Scientist: What is the target, and where does the binder sit on it?

Colleague: It is an endosialidase from Eubacteriales, possibly a single domain of it. The site is a surface of strands and adjoining loops, with a cluster of lysines, several acidic and polar side chains, and small hydrophobic patches. All structures and binding outcomes here come from computation, not measurement.

Scientist: The target sequence is: MAEQLIRANADGSISFGDYTLPEKSKLEDFPHAGDLYKVKTFGEITKLEKNGGFLYESVPGTSVENFVEKSDSTEFVVKGDKDAQITIGVAEDTEYDVYLDDEKTGTVASGLSGKLSLSVALSDKGSVNVRIVKK

The starting design, an 83-residue minibinder, is: DEEQLEDNRDKLSISLFRLFKSMARPTSAADARRRVLKFFRKYGLEDSAGPILEDAVARAVIAAGGNPNRISMANFIDFVKQQ

Folding the sequences together gives this model.
Amino acid sequence: MAEQLIRANADGSISFGDYTLPEKSKLEDFPHAGDLYKVKTFGEITKLEKNGGFLYESVPGTSVENFVEKSDSTEFVVKGDKDAQITIGVAEDTEYDVYLDDEKTGTVASGLSGKLSLSVALSDKGSVNVRIVKK
Amino acid sequence: DEEQLEDNRDKLSISLFRLFKSMARPTSAADARRRVLKFFRKYGLEDSAGPILEDAVARAVIAAGGNPNRISMANFIDFVKQQ
């Protein structure tokens, strides 16, 4: 269980988090593609840092599959059993189009610290593909 | 220390989400600010709260058509979390 807190996938993406854990679990200094990742995860929160910087947070906890940062987008599949608020590290003061399960749901602007927040209705589906694309 | 500060930031995020979920009705900007400031204070983050909450209030009032007495708590929390 805990040994699967973060892993590299064959396509170059990473998967991380385990919302089923009853207590916080942490793994630091996970090397991938020249970067060091840190994950903290359990039922109440999942958080990912890259090189000490914020990259992902969900409340409550989630599991994330195939997380990839591209030049103008971030993509992943998020899994959980409860509706979640997700915050993603992106460029400051930038508008992004948000796609959930390949349907555009709107446009969101990032804030002061290069963070973008969105809601995902995981209580209904348990798994949602998320893609945010810089305008 | 840094680990305790990070844990306190996590606790703030969890508390803000609970407020997000618990308030479906419009609220005043003053009440929204006060509720969130309590959590910043509780978790030792008050020194950073002023600019964050000032910006979030301004954005939430604009989103409410300029009415500071009927803002969306959800919008306010989103603006706070994006800081």

The first round changes binder Gly50 to Pro. What happens?

Colleague: Predicted binding is far weaker. Gly50, in helix 3, has no lasting target contact, yet the variant cannot be placed reliably. Proline may distort the helix and so disturb the interface indirectly.

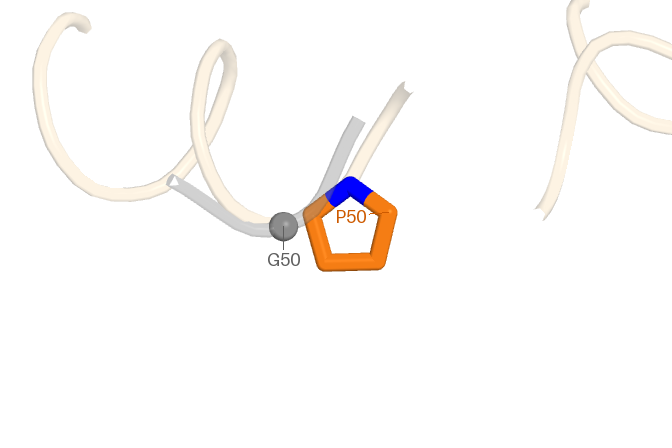
Gly50 to Pro is overlaid on the earlier pose, old side chain gray and new orange, with no target residue (blue in other close-ups) near enough to draw. The close-ups each come from a single predicted structure, whose polar contacts are dashed; some don't hold up in repeat predictions, and the text doesn't count them.

Scientist: What about Phe20 to Arg, in helix 1?

Colleague: It is predicted to improve binding greatly, and this design becomes the incumbent, on which further replacements are made. Both side chains lie against target Gln85, although binder Lys81 stops doing so. Those contacts do not explain the gain, but arginine may suit such polar surroundings better.

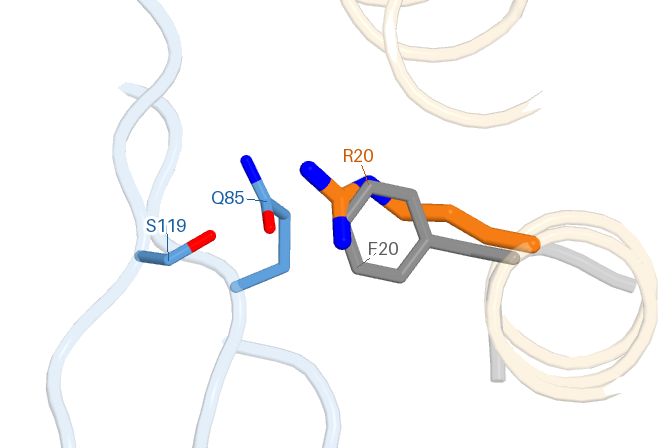
Phe20 to Arg is shown with target Gln85 and Ser119.

Scientist: And Gln83 to Asn, at the binder's C-terminus?

Colleague: That is predicted to be neutral, so it is not kept. The backbone hydrogen bond to target Ser113 persists. Asparagine also rests against target Leu112 and hydrogen bonds to its backbone, with no evident benefit.

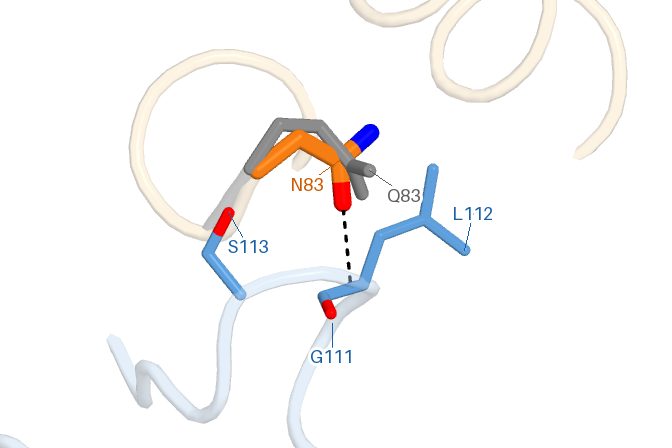
Gln83 to Asn is shown with target Gly111, Leu112 and Ser113.

Scientist: How does Asp7 to Met fare, in helix 1?

Colleague: It is predicted to be strongly deleterious. Asp7 forms a salt bridge with target Lys24, whereas uncharged methionine only grazes that lysine. Losing the charge pair is the likely cost.

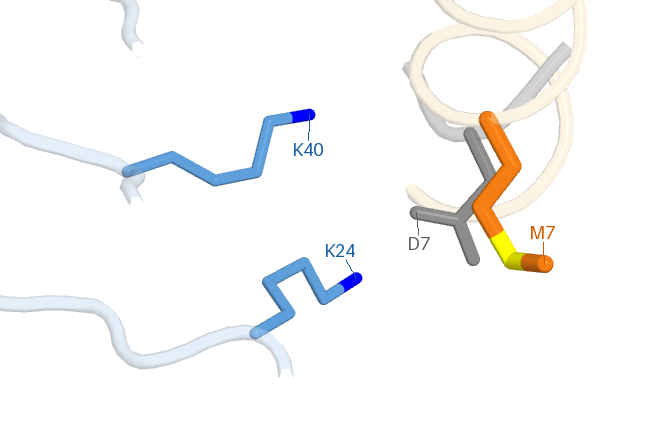
Asp7 to Met is shown with target Lys24 and Lys40.

Scientist: Suppose Phe17 to Tyr, in helix 1, comes with Gln83 to Asn?

Colleague: The pair is predicted to impair binding. Tyrosine keeps the ring's packing against target Val59, Pro60 and Gln85, loses Ala84, and hydrogen bonds to the backbone of target Asp83. Binder Asn83 again engages target Leu112. Since it is neutral alone, tyrosine seems the liability in this setting.

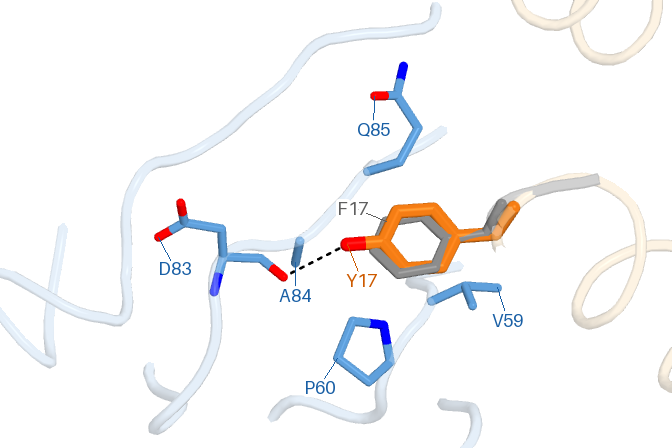
Phe17 to Tyr is shown with target Val59, Pro60, Asp83, Ala84 and Gln85.

Scientist: What of Asp7 to Glu with Gln83 to Asn?

Colleague: Predicted binding is much weaker. Glu7 still pairs with target Lys24, but Asn83 now only brushes target Ser113 and Lys115. Binder Gln82 trades a hydrogen bond to target Ser117 for one to Ser113, and binder Arg18 gains a salt bridge with target Glu44. The longer acid may shift the binder's seating, which would make length matter alongside charge.

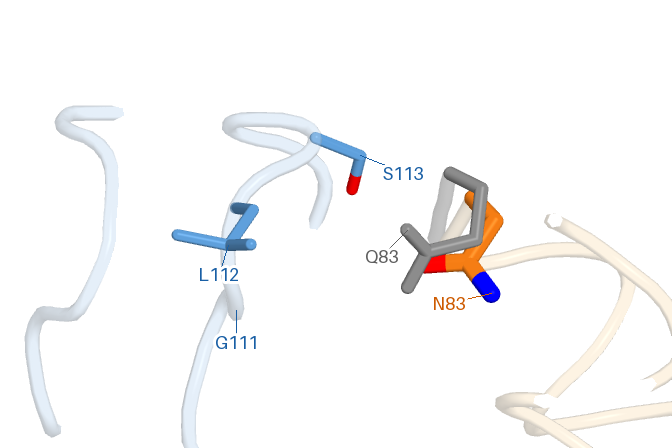
Gln83 to Asn appears beside target Gly111, Leu112 and Ser113.

Scientist: And Gln83 to Glu?

Colleague: It is predicted to be deleterious. The backbone hydrogen bond to target Ser113 is unchanged, so the contacts offer no explanation.

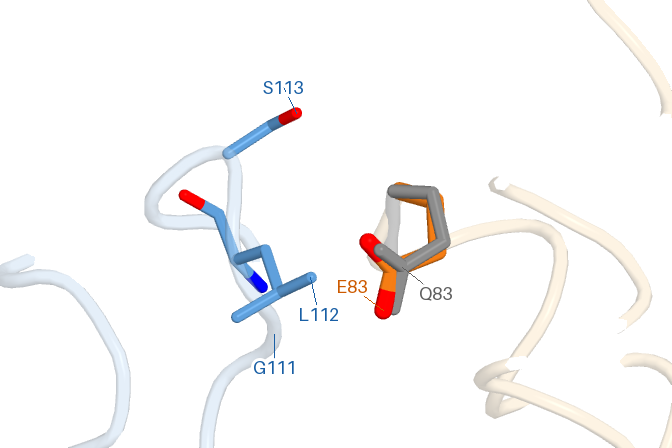
Gln83 to Glu is shown with target Gly111, Leu112 and Ser113.

Scientist: This round combines Asp7 to Gln and Arg20 to Gln. What follows?

Colleague: Together they are predicted to impair binding severely. Position 7 loses its salt bridge to target Lys24 and finds no stable substitute, while Gln20 hardly reaches target Gln85, where arginine packs. Either loss could be responsible.

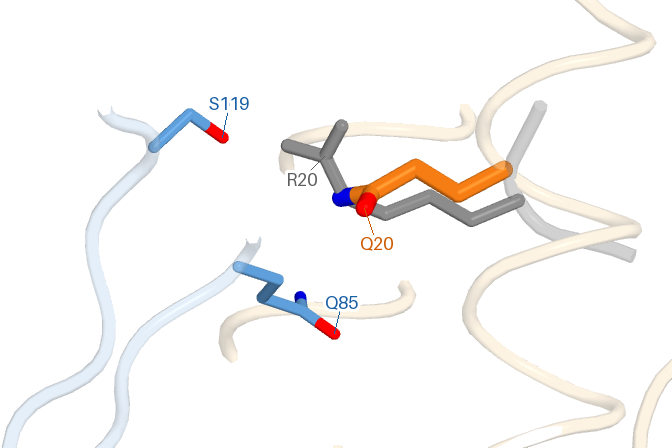
Arg20 to Gln is shown with target Gln85 and Ser119.

Scientist: What does Glu6 to Trp do in helix 1?

Colleague: Predicted binding is far weaker. Glu6 forms salt bridges with target Lys38 and Lys40, despite lying near the like-charged Glu49. Tryptophan lies against these residues and Lys47, and hydrogen bonds to Glu49. Elsewhere, binder Asp7 and Lys81 gain contacts, while binder Gln82 loses its packing with target Ser117. Added packing apparently cannot replace an acid among these lysines.

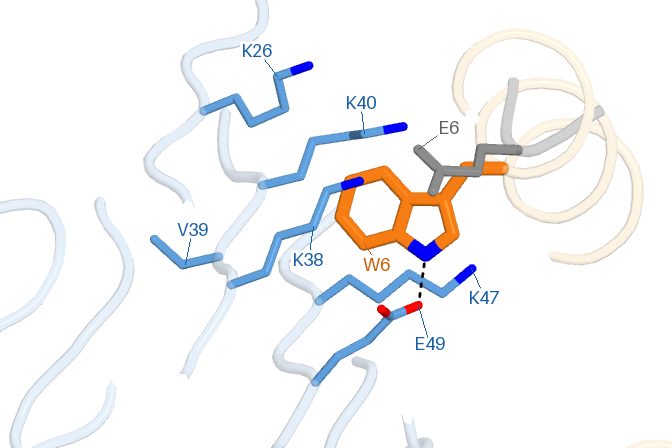
Glu6 to Trp is shown with target residues including Lys38, Lys40, Lys47 and Glu49.

Scientist: How about Asp7 to Ala, with Lys81 to Glu in helix 4?

Colleague: The combination is predicted to be highly deleterious, and no reliable pose emerges. In the incumbent, these positions pair with target Lys24 and Glu57, respectively. Alanine has no charge to offer and glutamate could repel Glu57, but their effects cannot be separated.

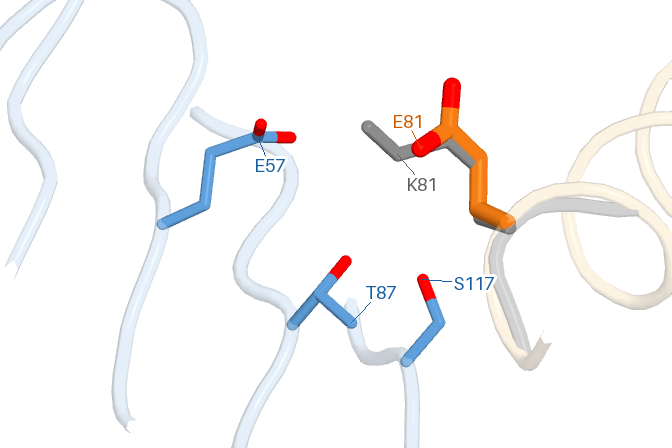
Lys81 to Glu is overlaid on the earlier pose beside target Glu57, Thr87 and Ser117.

Scientist: And Arg20 to Tyr with Lys81 to Ala?

Colleague: They are predicted to impair binding greatly. Tyr20 hydrogen bonds to target Ser119 instead of packing against Gln85. Ala81 gives up the salt bridge to target Glu57 for glancing contacts, and binder Gln82 loses its hydrogen bonds to the backbone of target Ala109 and Ser117. New links from binder Arg18 to target Glu44 and from Gln82 to target Ser113 evidently do not compensate.

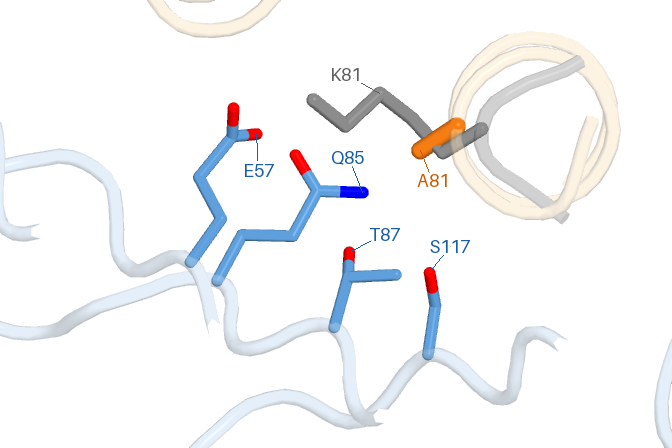
Lys81 to Ala is shown with target Glu57, Gln85, Thr87 and Ser117.

Scientist: What happens with Arg59 to Leu in helix 3 and Asp78 to His in helix 4?

Colleague: Predicted binding is much weaker, and the binder's placement is uncertain. In the incumbent, Arg59 only skims target Leu112, while Asp78 hydrogen bonds to target Gln85. Disrupting that bond is a plausible cause, though neither replacement appears alone.

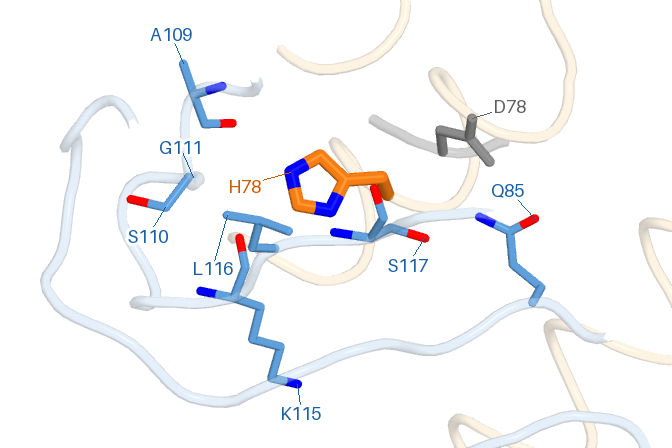
Asp78 to His is overlaid on the earlier pose near target residues including Gln85, Lys115 and Ser117.

Scientist: What about Glu6 to Thr with Asp78 to Lys?

Colleague: This is predicted to be strongly deleterious, again without a dependable pose. Threonine removes the charge that pairs with target Lys38 and Lys40, and lysine cannot accept a hydrogen bond from target Gln85 as aspartate can. Both may contribute.

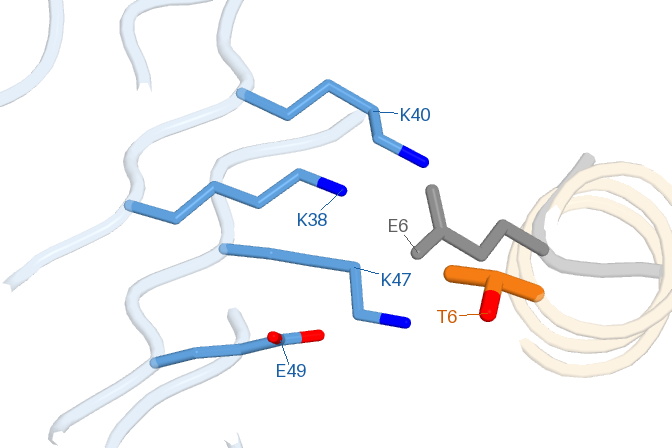
Glu6 to Thr is overlaid on the earlier pose beside target Lys38, Lys40, Lys47 and Glu49.

Scientist: And Thr27 to Val, in a binder loop, with Gln83 to Asn?

Colleague: Predicted binding is stronger, and both join Arg20 in the incumbent. Asn83 adds its packing and hydrogen bond to target Leu112, and binder Asp55 now also lies against that leucine. Since Asn83 alone is neutral, valine seems to make the difference. Position 27 has no persistent target contact before or after, so its effect is presumably indirect.

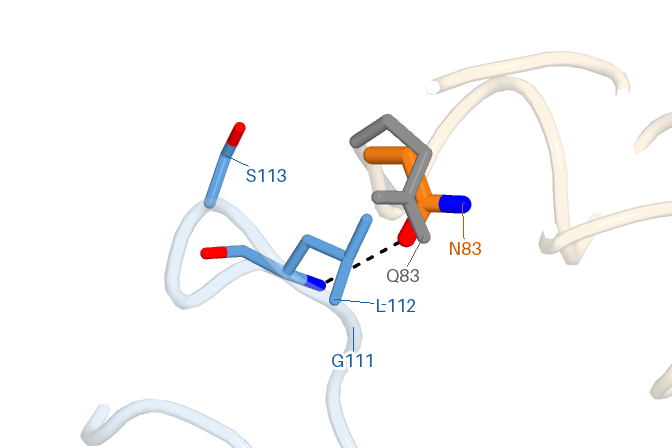
Gln83 to Asn is drawn against target Gly111, Leu112 and Ser113.

Scientist: From there, how do Arg20 to Glu and Lys81 to Gln fare?

Colleague: They are predicted to impair binding sharply. In this incumbent, Arg20 packs against target Gln85 and hydrogen bonds to it and Ser119, whereas glutamate scarcely meets Gln85. Gln81 loses the salt bridge to target Glu57. Either positive side chain, or both, may be needed.

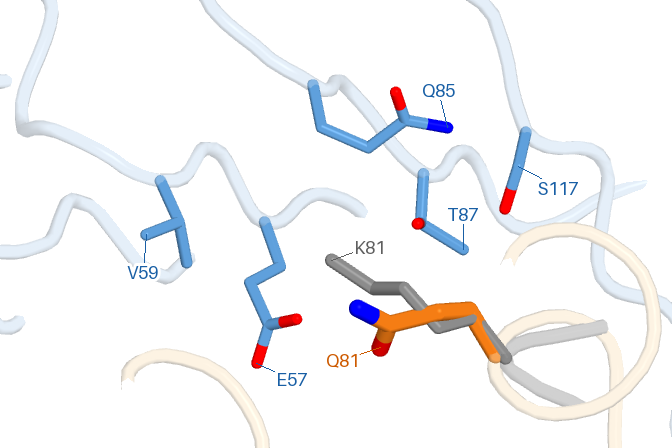
Lys81 to Gln is shown with target Glu57, Val59, Gln85, Thr87 and Ser117.

Scientist: What does Glu6 to Gln do?

Colleague: Predicted binding is weaker. The salt bridge to target Lys38 gives way to faint contact with Lys40, Lys47 and Glu49. Glutamine is nearly the same size as glutamate, which suggests that the charge itself matters here.

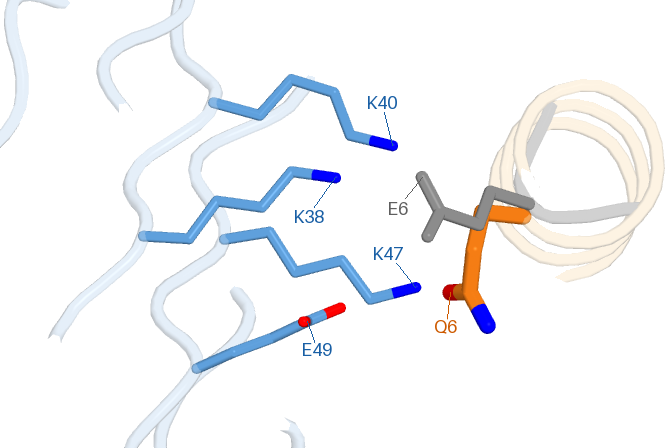
Glu6 to Gln is shown with target Lys38, Lys40, Lys47 and Glu49.

Scientist: And Glu3 to Asp, in helix 1, with Asn83 to Gln?

Colleague: The pair is predicted to be neutral, so the incumbent stays. The shorter acid still pairs with target Lys26. Gln83 lets go of target Leu112 but retains the backbone hydrogen bond to Ser113. Both replacements appear tolerated, unless their effects cancel.

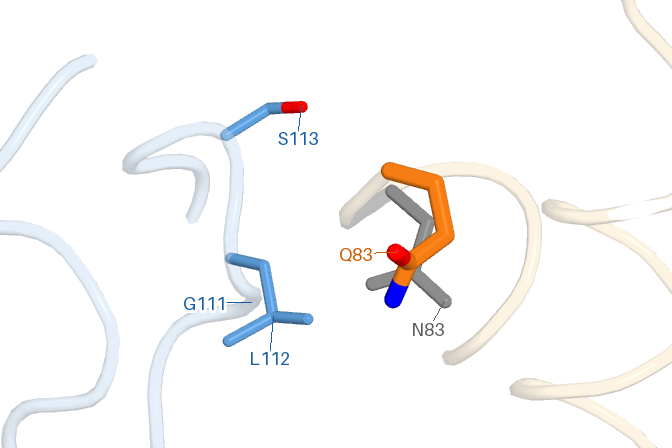
Asn83 to Gln is shown with target Gly111, Leu112 and Ser113.

Scientist: What about Ser13 to Phe and Phe17 to Ile, both in helix 1?

Colleague: Predicted binding is far weaker, with no trustworthy pose. In the incumbent, Ser13 hydrogen bonds to target Glu57, and Phe17 covers target Val59, Pro60, Ala84 and Gln85. A bulky ring at 13 lacks the hydroxyl and may crowd the interface, while isoleucine may cover the patch poorly.

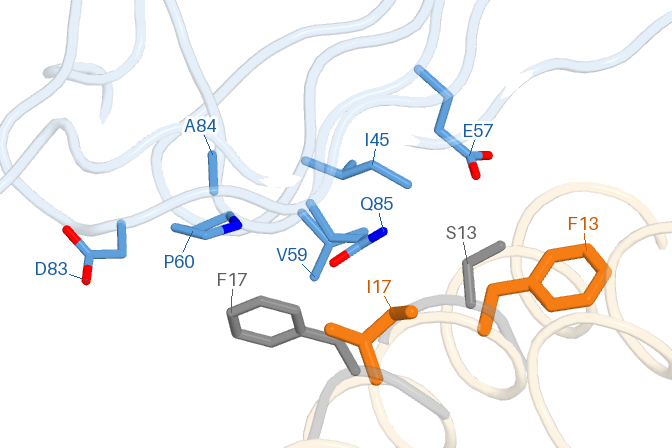
Ser13 to Phe and Phe17 to Ile are shown with target residues including Ile45, Glu57, Val59 and Pro60.

Scientist: And Phe17 to Tyr, with Ala24 to Thr in a binder loop?

Colleague: The pair is predicted to be beneficial, and both are kept. Tyr17 again retains target Val59, Pro60 and Gln85, exchanging Ala84 for a hydrogen bond to the backbone of target Asp83. Position 24 makes no lasting target contact either way. Tyrosine has the same contacts in its earlier, unfavorable round, so they do not explain this result. Thr24, or the presence of Val27, may alter how the binder sits.

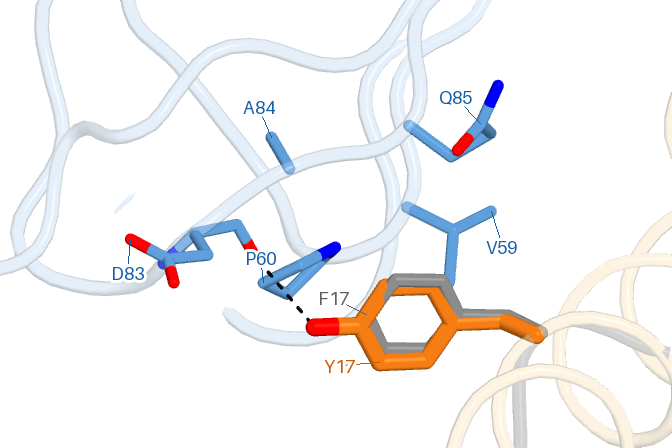
Phe17 to Tyr appears beside target Val59, Pro60, Asp83, Ala84 and Gln85.

Scientist: Which design ranks highest overall?

Colleague: This incumbent, whose predicted binding is far stronger than the starting design's and whose interface is modelled with confidence. It carries Phe17 to Tyr, Phe20 to Arg, Ala24 to Thr, Thr27 to Val and Gln83 to Asn.

Its sequence is: DEEQLEDNRDKLSISLYRLRKSMTRPVSAADARRRVLKFFRKYGLEDSAGPILEDAVARAVIAAGGNPNRISMANFIDFVKQN

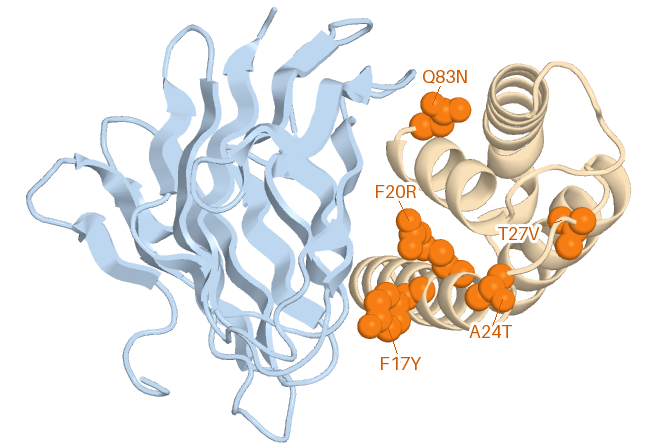
The final complex shows the target in pale blue and the binder in pale orange, with side chains that differ from the start as orange spheres.

Scientist: So what does this target want from a binder?

Colleague: The predictions favor an acidic face on helix 1 against the target's lysines: aspartate specifically at 7 for Lys24, glutamate at 6 for Lys38, and apparently either acid at 3 for Lys26. Binder Asp10, never varied, pairs with target Lys40 and Lys47.

Further along, the favored designs have a small hydrogen-bonding serine at 13 for target Glu57, an aromatic ring at 17 over target Val59 and Pro60, and arginine at 20, the clearest single gain, for target Gln85 and Ser119.

On helix 4, they keep Asp78 for target Gln85, Lys81 for target Glu57, and Gln82, also unvaried, for the target backbone at Ala109, Ser113 and Ser117. Binder Asp55 and Arg59 add contacts with target Leu112 and Ala109 from helix 3. Binder position 83 accepts either amide better than glutamate, and loop positions away from the interface may also help.

The predictions argue against proline at 50 and against removing or reversing the paired charges, even in exchange for more packing. The evidence for binder positions 13, 59, 78 and 81 is less direct, because each changes only alongside another.